# Designing a minibinder against UPF0122 protein LCA_0713

The target is UPF0122 protein LCA_0713 from Latilactobacillus sakei subsp. sakei.

Target sequence: MELAQNARMNSLFEFYGALLTAKQHSYLSLYYGDDFSLGEIAEEYQVSRQAVYDNIRRTEKILEGYEAKLHLFQNYEQQNASADALQKYIQAQYPNDQQLAKLLADLLNLTEQ

Starting binder: DSYAEEMAEVQKIFNEALGDVKSLIDNVIKKYGDTLDPDELYIEAAAELMDSYDELVAKNGGASLRVLKKVLIKMLFYARAYFEKLA

Every structure and every shift in binding described here is computed rather than measured.

## p.Asp37Tyr

The binder's loop residue Asp37 only grazes target Lys23. What happens with a tyrosine here?

Predicted binding is about the same, so the starting design remains the current lead. Tyr37 finds no steady partner. Binder Asp54 loses its salt bridge to target Lys69, at no evident net cost.

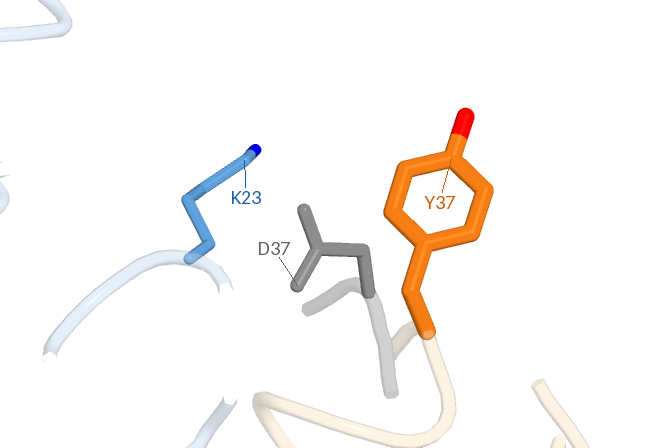
The change p.Asp37Tyr near target Lys23, with the old side chain gray, the new one orange and the target blue. These views use one predicted model apiece and draw its polar contacts as dashes; some don't hold up in repeat predictions, and the text doesn't count them.

## p.Lys69Arg

Binder Lys69, in helix 3, rests against target Leu70. Does it matter which positive side chain sits here?

The modelled interface holds level, and lysine stays. Arginine touches target Leu70 and His71 and hydrogen-bonds to the backbone of the target's own Lys69. Losses elsewhere, including the salt bridge from binder Asp54, may offset these gains.

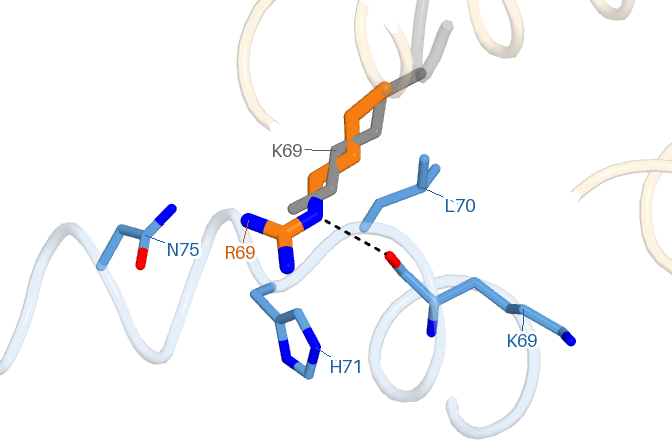
The change p.Lys69Arg beside target Lys69, Leu70, His71 and Asn75.

## p.Tyr53Phe and p.Leu76Ile

Binder Tyr53, in helix 2, lies against target Lys69, while Leu76, in helix 3, meets target Leu19 and Tyr66. What follows from removing a hydroxyl and moving a branch?

The pair is predicted to destabilize the complex and is dropped. Phe53 keeps its contact, but Ile76 and binder Arg80 both lose target Leu19. Poorer coverage of that leucine may contribute, though neither change is tested alone.

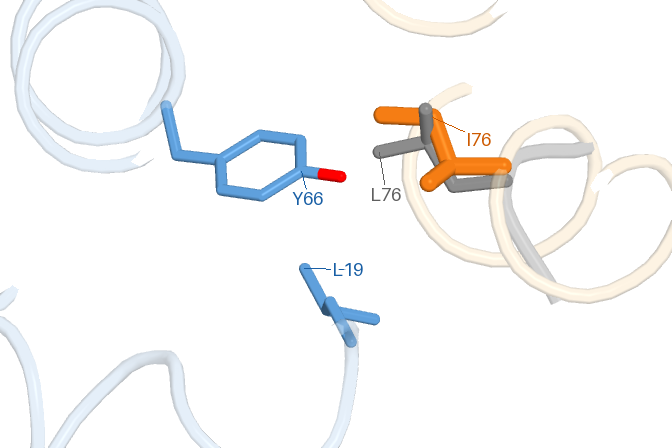
The change p.Leu76Ile with target Leu19 and Tyr66.

## p.Tyr42Thr, p.Lys69Glu and p.Arg80Tyr

In helix 2, binder Tyr42 touches target Thr21 and hydrogen-bonds to Tyr66 and the Leu19 backbone. In helix 3, Lys69 meets target Leu70, and Arg80 contacts target Leu19 and Leu20. How does replacing all three play out?

Predicted binding hardly moves, and the current lead stands. Thr42 keeps only the Thr21 contact, and Glu69 still meets Leu70. Tyr80 now makes the hydrogen bonds that Tyr42 made, suggesting that one tyrosine covers for the other.

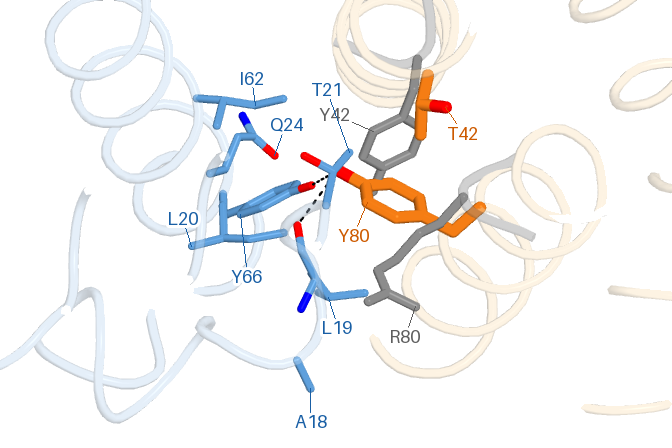
The changes p.Arg80Tyr and p.Tyr42Thr around target Leu19, Leu20, Thr21 and Tyr66.

## p.Tyr42Met and p.Phe77Ile

Binder Tyr42 bonds to target Leu19 and Tyr66, and Phe77, in helix 3, covers target Ala18 and Leu19. What if both rings give way to nonaromatic side chains?

This mutant is a far poorer predicted binder and is discarded. It cannot be placed reliably on the target. One possible cause is that methionine cannot reproduce the tyrosine's hydrogen bonds, and no new tyrosine steps in.

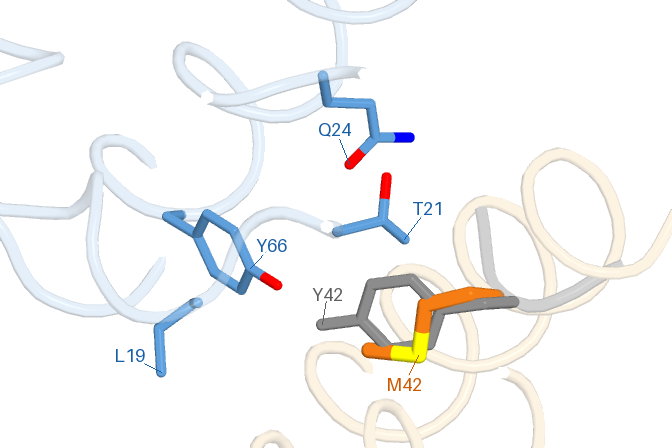
The change p.Tyr42Met with target Leu19, Thr21, Gln24 and Tyr66.

## p.Ala17Gln, p.Met50Ile and p.Phe77Leu

Binder Ala17, in helix 1, has no lasting target contact. Met50, in helix 2, lies against target Tyr66 and Lys69, and binder Phe77 against target Ala18 and Leu19. What do glutamine, isoleucine and leucine do in their places?

The modelled interface improves greatly, and this mutant becomes the current lead. Gln17 has no steady partner, Ile50 keeps methionine's partners, and Leu77 retains only Leu19. The branched side chains may fit better, but the contacts neither explain the gain nor single out one change.

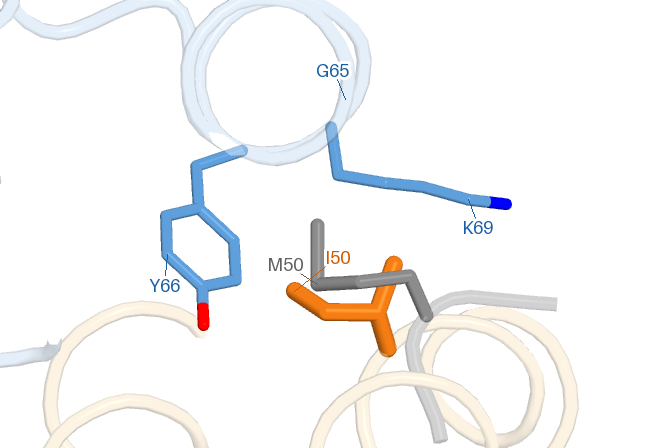
The change p.Met50Ile beside target Gly65, Tyr66 and Lys69.

## p.Tyr82Phe

Binder Tyr82, in helix 3, makes no steady contact with the target. What does removing its hydroxyl do?

It is predicted to improve binding slightly, so Phe82 joins the current lead. Phenylalanine does not engage the target either, so any benefit is presumably indirect.

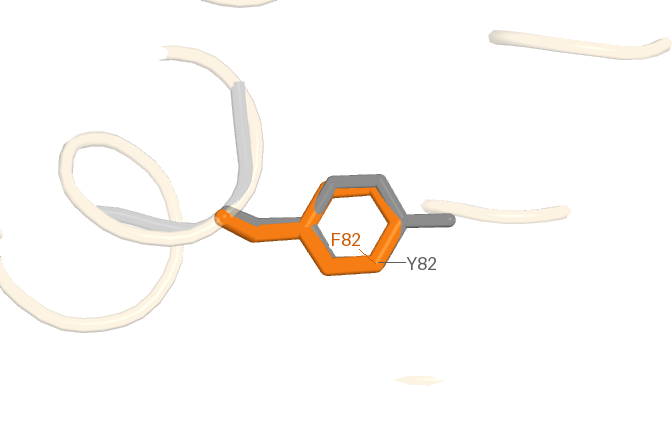
The change p.Tyr82Phe, with no target residue near enough to draw.

## p.Tyr53Glu

Binder Tyr53 leans on the positively charged target Lys69. How does a negative side chain fare here?

The modelled interface deteriorates, and tyrosine stays. Glu53 only brushes the lysine, and binder Asp54 loses its salt bridge. The ring probably supplies packing that glutamate cannot replace, even with a complementary charge.

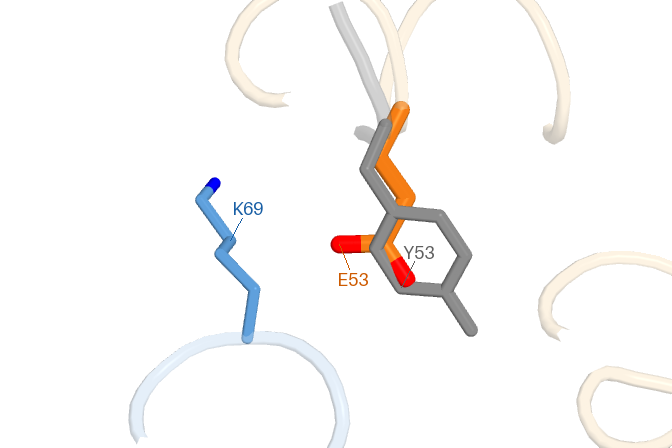
The change p.Tyr53Glu beside target Lys69.

## p.Lys69Gln and p.Met75Phe

Binder Lys69 now both touches target Leu70 and bonds to its backbone, while Met75, also in helix 3, has no steady target partner. What comes of a neutral amide at one and a ring at the other?

Together they are predicted to impair binding, and neither is kept. Gln69 still touches Leu70 but bonds to the backbone of target Lys69 instead, and Phe75 stays off the interface. Either the altered polar contact or bulk within the binder could be responsible.

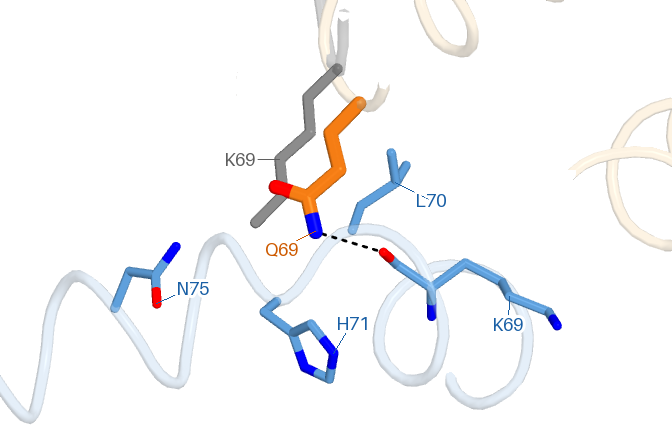
The change p.Lys69Gln with target Lys69, Leu70, His71 and Asn75.

## p.Asp1Ser, p.Lys12Glu and p.Arg80Lys

The binder's terminal Asp1 and its helix 1 residue Lys12 lack steady target contacts. Its Arg80 touches target Leu19 and bonds to the backbones of Ala18 and Leu20. Does altering these charged residues register?

Predicted binding is essentially unchanged, and the current lead stays. Ser1 and Glu12 remain unengaged. Lys80 loses Leu19 but keeps the backbone bonds, which suggests that lysine can do the same polar job.

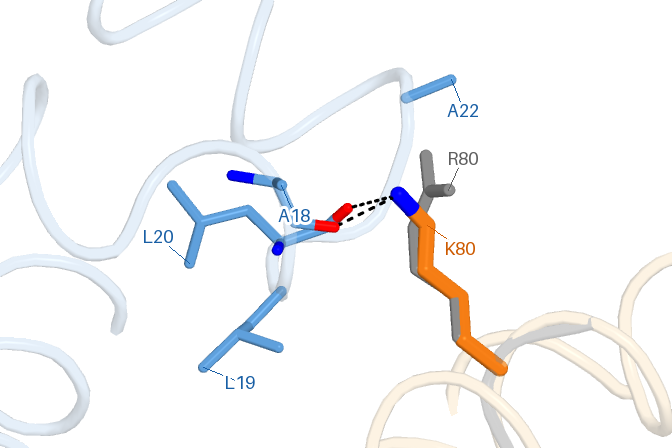
The change p.Arg80Lys near target Ala18, Leu19, Leu20 and Ala22.

## p.Lys69Arg and p.Arg80Lys

Binder Lys69 bonds to the target backbone at Leu70, and binder Arg80 does so at Ala18 and Leu20. What if they trade side chains?

The mutant is a comparable predicted binder and is not carried forward. The backbone bonds persist, so either positive donor appears to serve at either position.

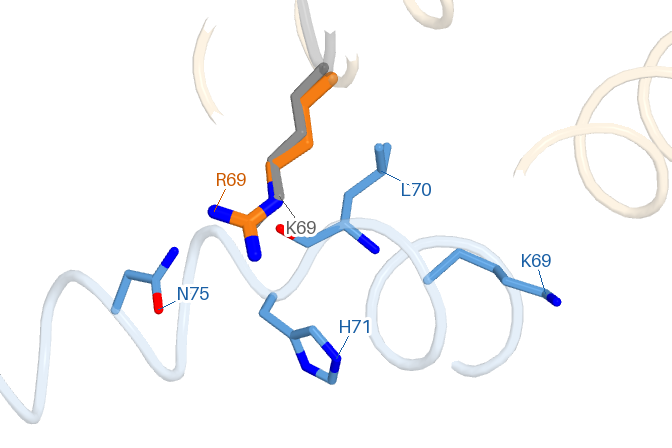
The change p.Lys69Arg among target Lys69, Leu70, His71 and Asn75.

## p.Leu76Ile and p.Arg80Lys

In the current lead, Leu76 touches only target Leu19, which binder Arg80 also meets between its backbone bonds. How do isoleucine and lysine behave together?

They are predicted to stabilize the complex, and both enter the current lead. Ile76 holds Leu19, Lys80 keeps the backbone bonds, and binder Ile50 and Tyr53 gain contact with target Leu70. Unlike in the earlier mutant with Phe53, Ile76 reaches Leu19, so its value may depend on its neighbours. Neither change can take the credit alone.

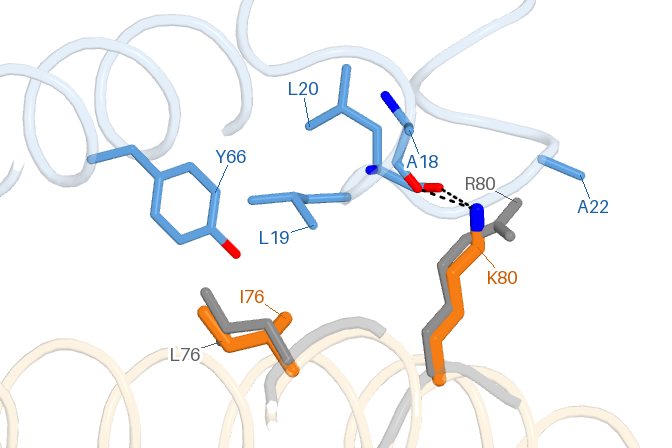
The changes p.Arg80Lys and p.Leu76Ile around target Ala18, Leu19, Leu20 and Tyr66.

## p.Ile43Tyr and p.Ile50Trp

Along binder helix 2, Ile43 meets target Thr21 and Arg58, and Ile50 meets target Tyr66, Lys69 and Leu70. What is the effect of large aromatic side chains at both?

The modelled interface deteriorates sharply, so the isoleucines stay. No dependable binding arrangement emerges. Crowding by one or both rings is a plausible reason.

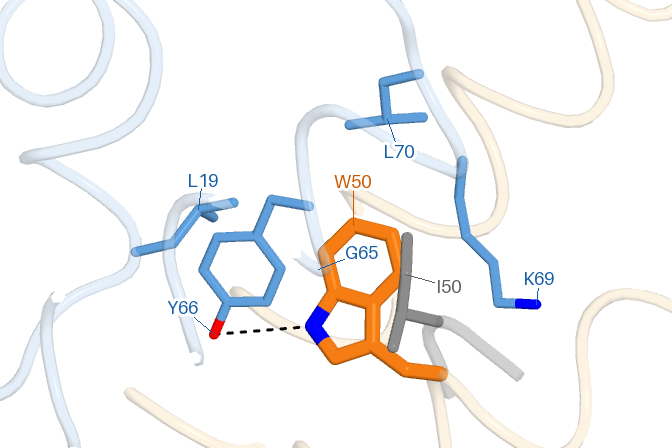
The change p.Ile50Trp with target Leu19, Gly65, Tyr66, Lys69 and Leu70.

## p.Asp1Ser, p.Tyr53Phe and p.Lys74Gly

Binder Tyr53 now rests on target Leu70, while the binder's Asp1 and its helix 3 residue Lys74 have no steady target partners. Where does trimming all three lead?

The result is a slightly poorer predicted binder, which is set aside. Phe53 keeps Leu70, Ser1 and Gly74 stay unengaged, and binder Ile43 loses target Arg58. Glycine may loosen the helix, or the hydroxyl may matter, since both mutants carrying Phe53 fall behind.

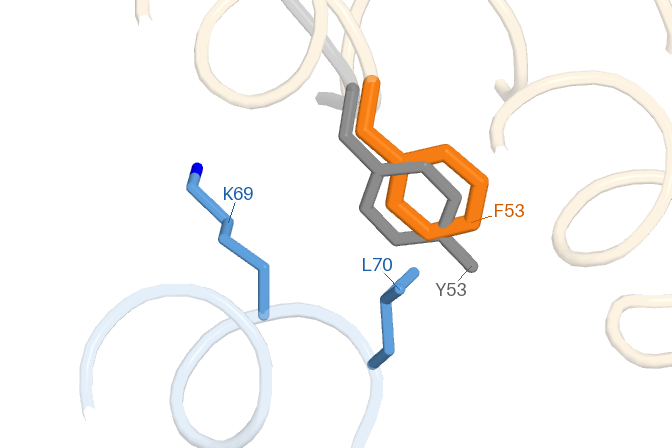
The change p.Tyr53Phe beside target Lys69 and Leu70.

## p.Asp39Tyr and p.Lys80Tyr

Binder Asp39, in helix 2, touches target Thr21, and binder Lys80 bonds to the target backbone at Ala18 and Leu20. What happens when both become tyrosine?

The pair is predicted to impair binding severely and is rejected. The binder's placement is too uncertain to read contacts from. Tyr80 is tolerated in the earlier mutant with the small Thr42, so tyrosines at binder positions 39, 42 and 80 may compete for space.

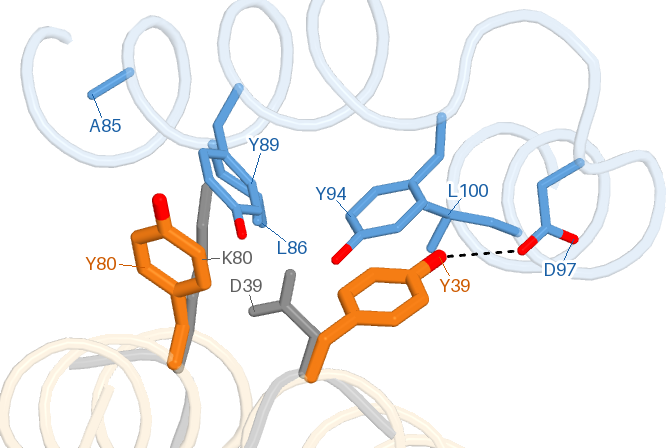
The changes p.Asp39Tyr and p.Lys80Tyr, with the old binder overlaid on the new pose and target Ala85, Leu86, Tyr89, Tyr94, Asp97 and Leu100 drawn.

## What the target asks of a binder

The best design overall carries p.Ala17Gln, p.Met50Ile, p.Leu76Ile, p.Phe77Leu, p.Arg80Lys and p.Tyr82Phe. It is a far better predicted binder than the start, with a confidently modelled interface.

Final binder: DSYAEEMAEVQKIFNEQLGDVKSLIDNVIKKYGDTLDPDELYIEAAAELIDSYDELVAKNGGASLRVLKKVLIKMILYAKAFFEKLA

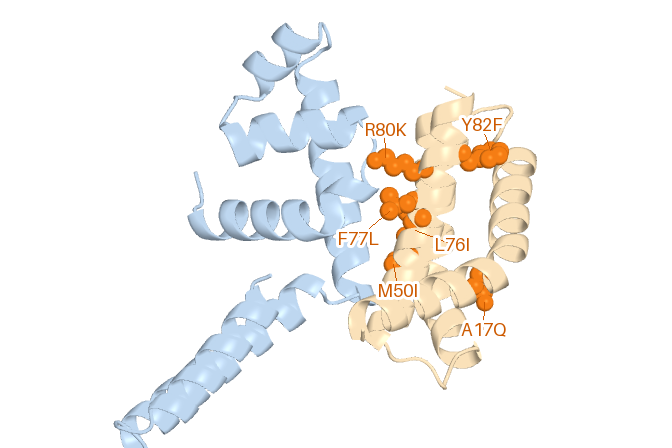
The final complex, with the target pale blue, the binder pale orange and side chains that differ from the start as orange spheres.

The predictions favor medium-sized, branched hydrophobic side chains over two target leucines. Binder Ile76 and Leu77 cover target Leu19, while binder Ile50 and Ile73, joined by the ring of Tyr53, cover target Leu70.

They also favor hydrogen-bond donors aimed at the target backbone: binder Tyr42 for Leu19, lysine or arginine at binder position 80 for Ala18 and Leu20, and either of those at position 69 for Leu70. Binder Asp39 and Ile43 rest on target Thr21, and binder Glu40 and Asp54 form salt bridges with target Arg58 and Lys69, respectively.

The predictions argue against glutamate at binder position 53. Less certainly, because these changes come in combinations, they disfavor removing Tyr42 without a substitute donor, introducing bulky rings at 39, 43 and 50, pairing Gln69 with Phe75, and placing phenylalanine at 53 or glycine at 74.